Designing a nanobody against major sperm protein

The target is major sperm protein from Spirurina: MVLKRLGKITEERYDLKLEPVELRWSTNGGLQKVFLSNPTNVRRAIKVKCSDNHLYRVNPVYSFIEPGQVLSVDVARQNGGAKVDKMIFVTAKANKGDQNPRTLFTEGASKPMMVLPLIAT

The starting binder is a nanobody: EVQLVESGGGLVQTGDSLRLSCAASGSNVSDGIRAWFRQAPGKQRELVARVFVFGSADYADFAKVRFTISRDTAKQTVYLQMSSLRPEDTAVYYCAVRGGADYYWGQGTQVTVSS

A model of the two together, with the target as the first chain:
Amino acid sequence: MVLKRLGKITEERYDLKLEPVELRWSTNGGLQKVFLSNPTNVRRAIKVKCSDNHLYRVNPVYSFIEPGQVLSVDVARQNGGAKVDKMIFVTAKANKGDQNPRTLFTEGASKPMMVLPLIAT
Amino acid sequence: EVQLVESGGGLVQTGDSLRLSCAASGSNVSDGIRAWFRQAPGKQRELVARVFVFGSADYADFAKVRFTISRDTAKQTVYLQMSSLRPEDTAVYYCAVRGGADYYWGQGTQVTVSS
Repeated sequence: MVLKRLGKITEERYDLKLEPVELRWSTNGGLQKVFLSNPTNVRRAIKVKCSDNHLYRVNPVYSFIEPGQVLSVDVARQNGGAKVDKMIFVTAKANKGDQNPRTLFTEGASKPMMVLPLIAT
Repeated sequence: EVQLVESGGGLVQTGDSLRLSCAASGSNVSDGIRAWFRQAPGKQRELVARVFVFGSADYADFAKVRFTISRDTAKQTVYLQMSSLRPEDTAVYYCAVRGGADYYWGQGTQVTVSS
């Protein structure tokens, strides 16, 4: 039987979904990925922040995440001392015509965020 | 072309358990969101559960305690374990895959729970 497209369904109230729920590291560092899923019908943008920008680098820092999209975010940790940090995904609603996600993250009122613990031991 | 085949439905009694399976085949099955929906006669199709890339899950309120969604990525198969079934769970159950803003689903499997 051929798969049928039945159009938009009744959306349940969900936000973006972050997987995994934390990243654990050795003090030697390395490279890991996190996945951010948009199960909603609303286009979103993200800005990624970190509590220690010298130890951690992230790619991308800004991105759109389309309805139904699963976005891969690379996280790299340098060699460094054991400590606990966090990565913050600041989120915003985006319009279909928005072209630059950075424009949604100007200084001003606080925006929703998702927290990813970074645990090096 | 992706095909989704639901199985495991049937007639059961109140309080029974039932496990639904959804096998996916085809060259375009993504690592995206997979889901179960249901539709009772005369009602809108509603989300039961979703499973994300790494196995995290979301549930509708009615399903949160009694149902468990899981995936076996190697078999491209998603399961819905249903327990403590009630007559109000009677519906056609559809598995689905998310493609952009839309879900795509198969023919469904009937679940009927008698009192």

Numbering is sequential along each chain, not an antibody scheme. The site spans target strands carrying Lys17, Glu19, Phe35, Ser37 and Val70, and loops carrying Tyr14 and Pro39. The binder's CDR2 lies against Glu19, its CDR3 reaches the Pro39 loop, and its framework touches the target's N-terminal stretch. All structures and effects on binding described here come from calculation, not experiment.

The first candidate combines D31I and D58N. Binder Asp31 has no stable contact, while Asp58 rests on target Tyr14 and forms a salt bridge with Lys17. The pair is predicted to be very harmful. No reliable binding mode emerges, so the cause could be the lost charge, the added hydrophobic group or both.

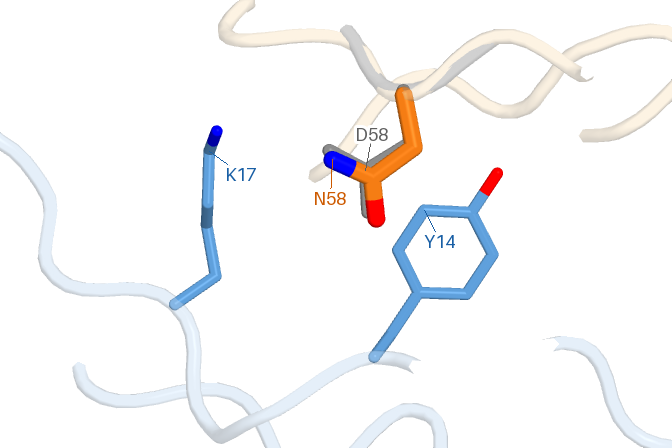
D58N overlaid on the earlier pose near Tyr14 and Lys17, with the old side chain gray, the new one orange and target residues blue. Throughout, dashed lines are the polar contacts of just the one model drawn; the text goes by what most predictions agree on, which may be fewer bonds.

Next come F54L and G99S. Binder Phe54 packs against target Glu19, Pro20 and Phe35, and Gly99 has no lasting contact. The calculation strongly favors the pair, making this the best design so far. Leu54 keeps the packing on Glu19 and Phe35 and the backbone hydrogen bond to Glu19, while Ser99 finds no steady partner. A smaller, aliphatic group may fit better, though serine could also help shape CDR3.

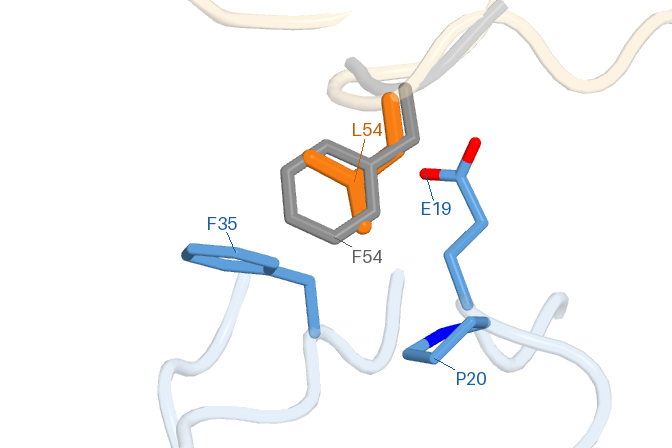
F54L beside target Glu19, Pro20 and Phe35.

R50Y and R98Q replace binder arginines. Arg50 lies on target Tyr14 and Pro39; Arg98 touches Gly68 and hydrogen-bonds to Asn41 and the backbone of Pro39 and Thr40. The result is strongly disfavored. Tyr50 keeps the packing and Gln98 the backbone bonds, but the Asn41 bond disappears and the binder shifts. Glutamine may lack the reach to serve the whole loop.

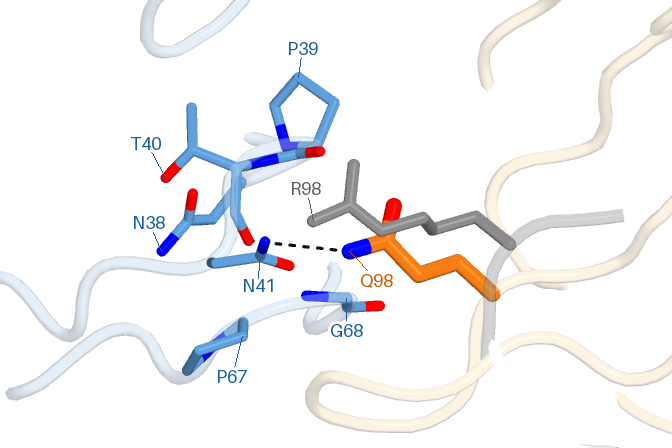
R98Q with target Pro39, Thr40, Asn41 and Gly68.

A101D and D102N alter the binder's CDR3, where Ala101 grazes target Lys8, Asn41 and Pro67, and Asp102 grazes Gly7 and Lys8. The change is predicted to be harmless but is not kept. Both new residues remain peripheral, which may explain why moving the charge matters little.

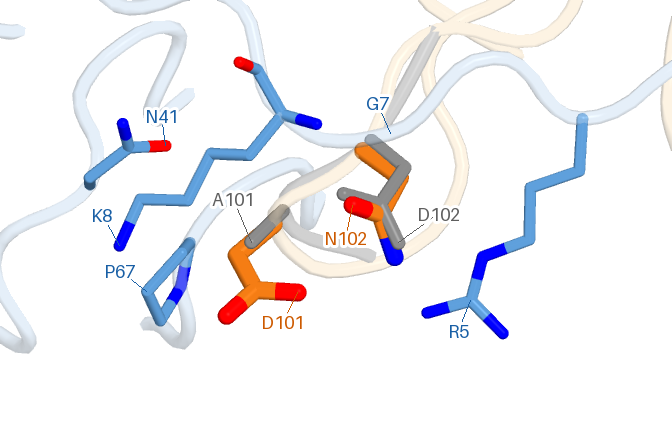
A101D and D102N near target Gly7, Lys8, Asn41 and Pro67.

Another candidate pairs F52W with D58I. Binder Phe52 covers target Lys17, Ser37 and Pro39, and Asp58 pairs with Lys17. The calculation finds this very harmful and cannot place the binder with confidence. Tryptophan may be too bulky, and isoleucine offers lysine no polar partner.

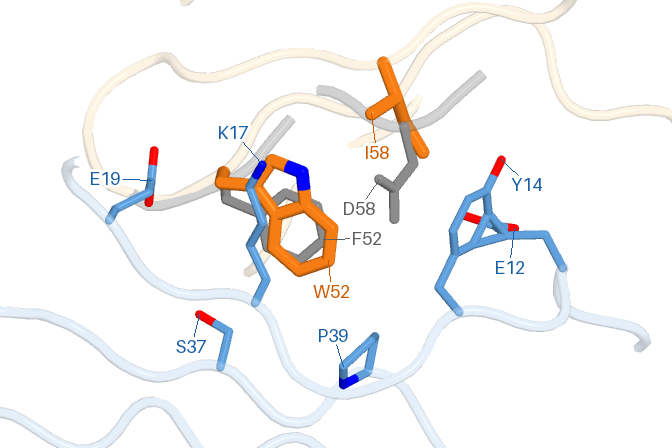
F52W and D58I near target Tyr14, Lys17, Ser37 and Pro39.

With R50K and V53W, the binder residues replaced are Arg50, on target Tyr14 and Pro39, and Val53, on Phe35 and Val70. The pair is disfavored. Lys50 trades its packing for contact with Glu11, including a salt bridge, Trp53 reaches the same partners as valine, and binder Arg98 leaves Gly68. The new ion pair apparently fails to repay the lost packing or added bulk.

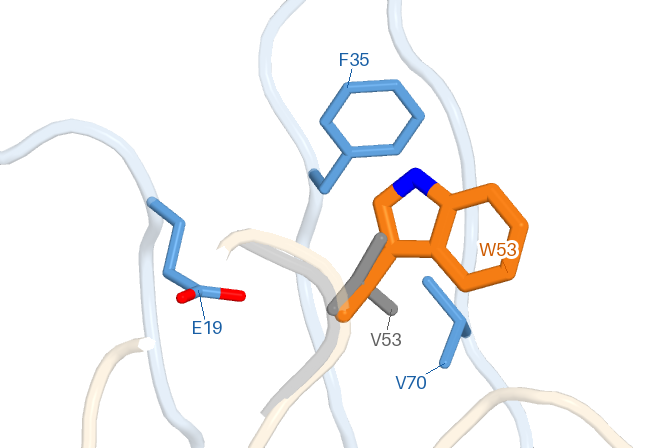
V53W beside target Glu19, Phe35 and Val70.

F52G removes the binder's ring from target Lys17, Ser37 and Pro39, while G100Q adds a side chain where glycine skims Pro67 and Gly68. A large penalty is predicted, with no dependable pose. A gap in the middle of the interface is a plausible cause, although glutamine may contribute.

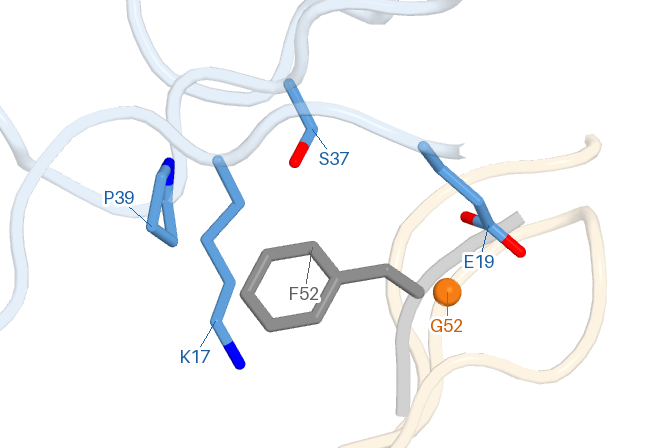
F52G with target Lys17, Ser37 and Pro39.

G32A and L54F change binder Gly32, which brushes target Val70, and Leu54, which sits on Glu19 and Phe35. Together they are predicted to be harmful. Ala32 has no steady contact, and Phe54 has the same partners as leucine. This again hints that leucine fits better, but the ring is not tested alone.

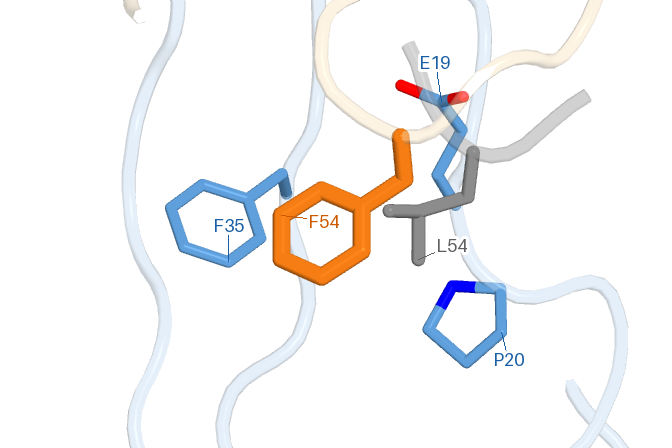
L54F beside target Glu19, Pro20 and Phe35.

L54A and S56Y involve the same leucine and binder Ser56, which hydrogen-bonds to target Glu19 through both backbone and side chain. The calculation strongly disfavors them. Ala54 no longer reaches Phe35, and Tyr56 packs on Lys17 and Glu19 but loses the side-chain bond. Elsewhere, binder Arg45 meets target Leu6 and Arg98 releases Asn41. The new packing probably cannot replace these specific contacts.

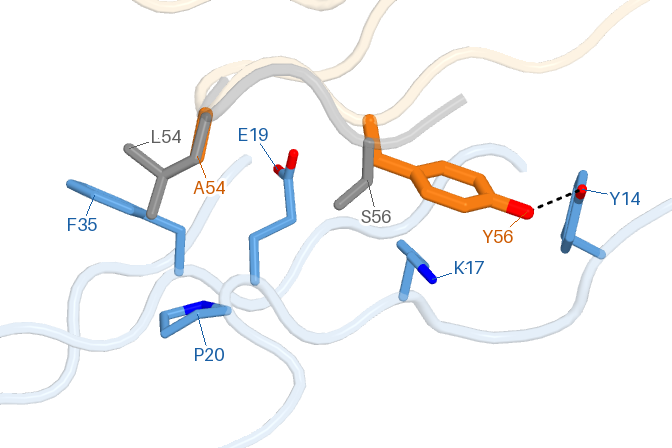
L54A and S56Y near target Lys17, Glu19 and Phe35.

The next candidate carries L54M, at the contact with target Glu19 and Phe35, and D102L, at the faint contact with Gly7 and Lys8. It is predicted to be neutral and is set aside. Met54 preserves leucine's contacts and adds Pro20, while Leu102 has no stable partner. A flexible hydrophobic chain seems an adequate stand-in at 54.

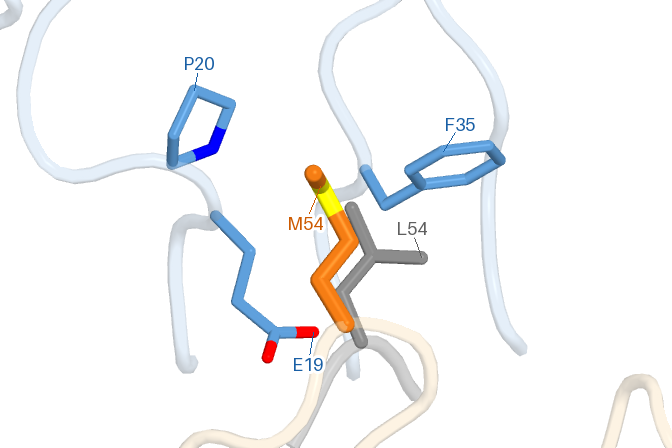
L54M beside target Glu19, Pro20 and Phe35.

L54F now appears with S56A, replacing the binder's leucine on target Phe35 and the serine bonded to Glu19. The predicted harm is large, and no credible pose results. Since Phe54 allows a defined complex in other designs, suspicion falls on losing the serine hydroxyl.

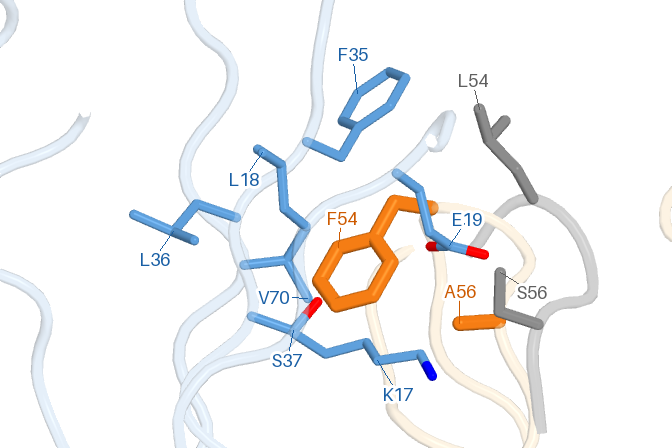
L54F and S56A overlaid on the earlier pose near target Lys17, Glu19 and Phe35.

G32F and D58N replace the binder glycine that brushes target Val70 and the aspartate paired with Lys17. This combination is predicted to be helpful and becomes the best design so far. Asn58 rests on Tyr14, Phe32 has no steady target contact, and binder Arg45 gains contact with target Leu6. These contacts do not clearly explain the gain. The salt bridge is dispensable here, so the first candidate's failure may reflect D31I or its different background.

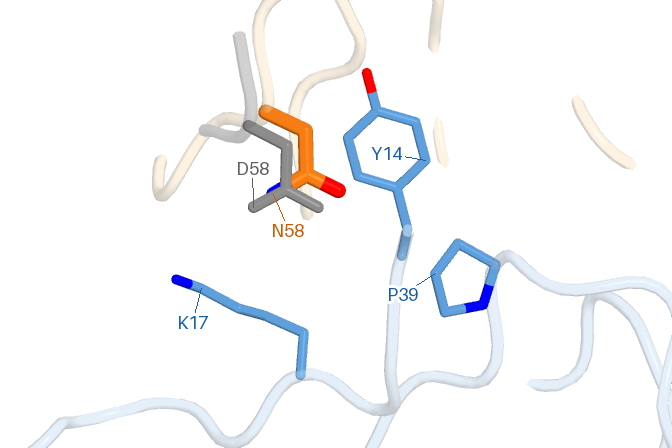
D58N near target Tyr14, Lys17 and Pro39.

I33V and F52L shrink binder residues that both touch target Pro39, with Phe52 also covering Lys17 and Ser37. They are strongly disfavored, leaving the binder's placement uncertain. Both remain hydrophobic, so size and shape probably matter around this proline.

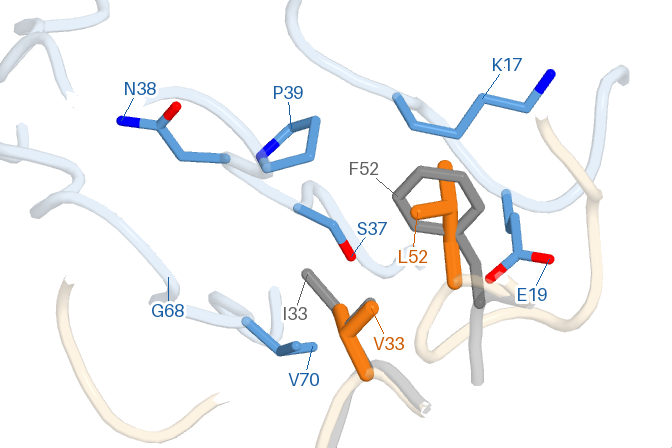
I33V and F52L overlaid on the earlier pose near target Lys17, Ser37 and Pro39.

G100P and D102G return to CDR3, where binder Gly100 skims target Pro67 and Gly68 and Asp102 now lies against Arg5. The calculation favors the pair, which is carried forward. Pro100 packs against Gly68 and Gln69, Gly102 has no lasting contact, and the binder shifts, with its Tyr104 leaving target Leu3. Proline may stiffen the loop and add surface while glycine eases the turn.

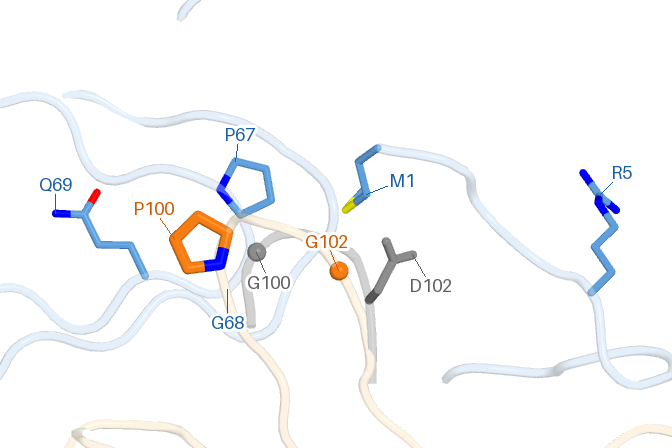
G100P and D102G near target Arg5, Pro67, Gly68 and Gln69.

R98S and P100R replace the binder arginine bonded to target Pro39, Thr40 and Asn41 and the proline on Gly68 and Gln69. The outcome is predicted to be very harmful. The pose moves, Ser98 bonds only to the Gly68 backbone, and Arg100 forms a salt bridge with target Glu66. Again, a new ion pair seems poor compensation for established contacts.

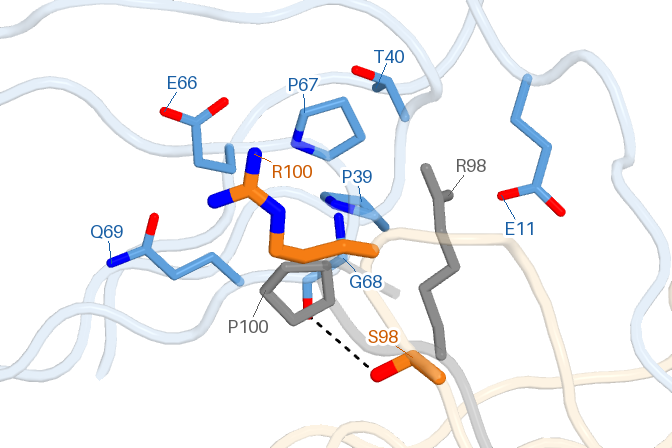
R98S and P100R near target Pro39, Thr40, Glu66 and Gly68.

L54G and S56V alter binder Leu54, now on target Glu19, Pro20 and Phe35, and Ser56, bonded to Glu19. The calculation heavily disfavors them and yields no trustworthy complex. Glycine offers no side chain for packing and valine no hydroxyl, so either loss could be responsible.

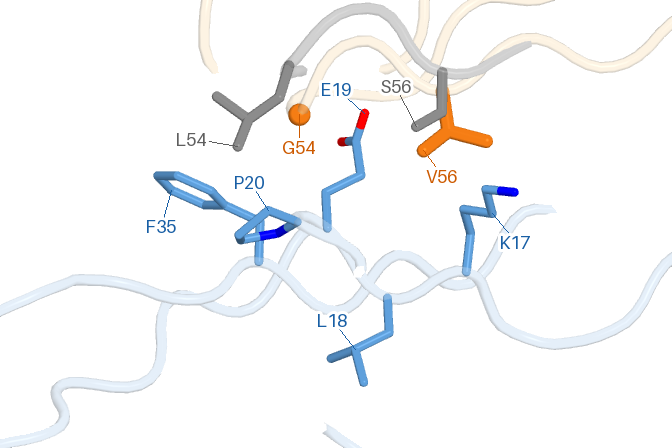
L54G and S56V overlaid on the earlier pose near target Glu19, Pro20 and Phe35.

F52L and S56E change the binder's ring over target Lys17, Ser37 and Pro39 and its serine at Glu19. Severe harm is predicted, again without a reliable pose. Leucine may underfill the ring's space, and glutamate would probably repel Glu19.

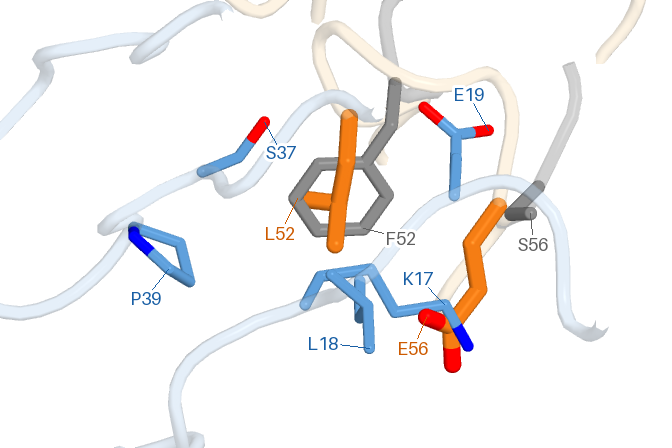
F52L and S56E overlaid on the earlier pose near target Lys17, Glu19, Ser37 and Pro39.

The best design overall carries G32F, F54L, D58N, G99S, G100P and D102G, and is strongly favored over the start, with a confidently predicted interface: EVQLVESGGGLVQTGDSLRLSCAASGSNVSDFIRAWFRQAPGKQRELVARVFVLGSANYADFAKVRFTISRDTAKQTVYLQMSSLRPEDTAVYYCAVRSPAGYYWGQGTQVTVSS

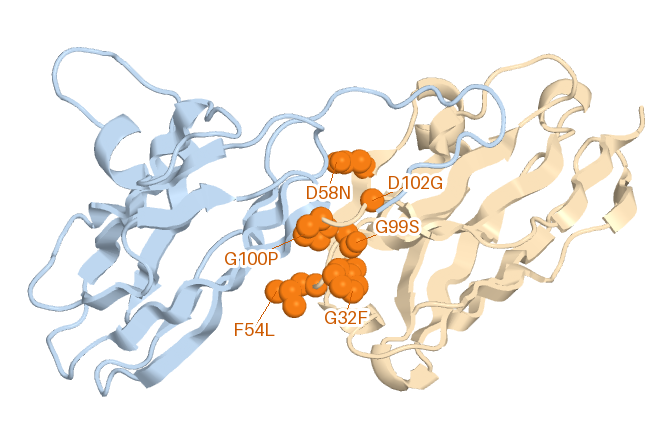
The final complex, with the target pale blue, the binder pale orange and the changed side chains as orange spheres.

Because substitutions come in pairs, the preferences of single positions are inferences. The predictions favor a binder whose backbone at 53 to 56 hydrogen-bonds to target Glu19, with a small hydroxyl, Ser56, adding to the grip. They favor Phe52 over target Lys17, Ser37 and Pro39, flanked by Ile33 and Arg50, which in the final model also pairs with target Glu11. Against target Phe35, they favor Val53 and a medium-sized hydrophobic residue at 54, leucine or methionine.

In CDR3, the predictions favor the long, polar Arg98 for the target's Pro39 to Asn41 loop and a compact Pro100 against Gly68 and Gln69. Binder positions 101 and 102 appear tolerant, and 58 can be a neutral amide resting on target Tyr14. The changes to avoid, by these calculations, are resizing Phe52, replacing Ser56, shortening Arg98, stripping the side chain at 54, and trading established contacts for a new salt bridge.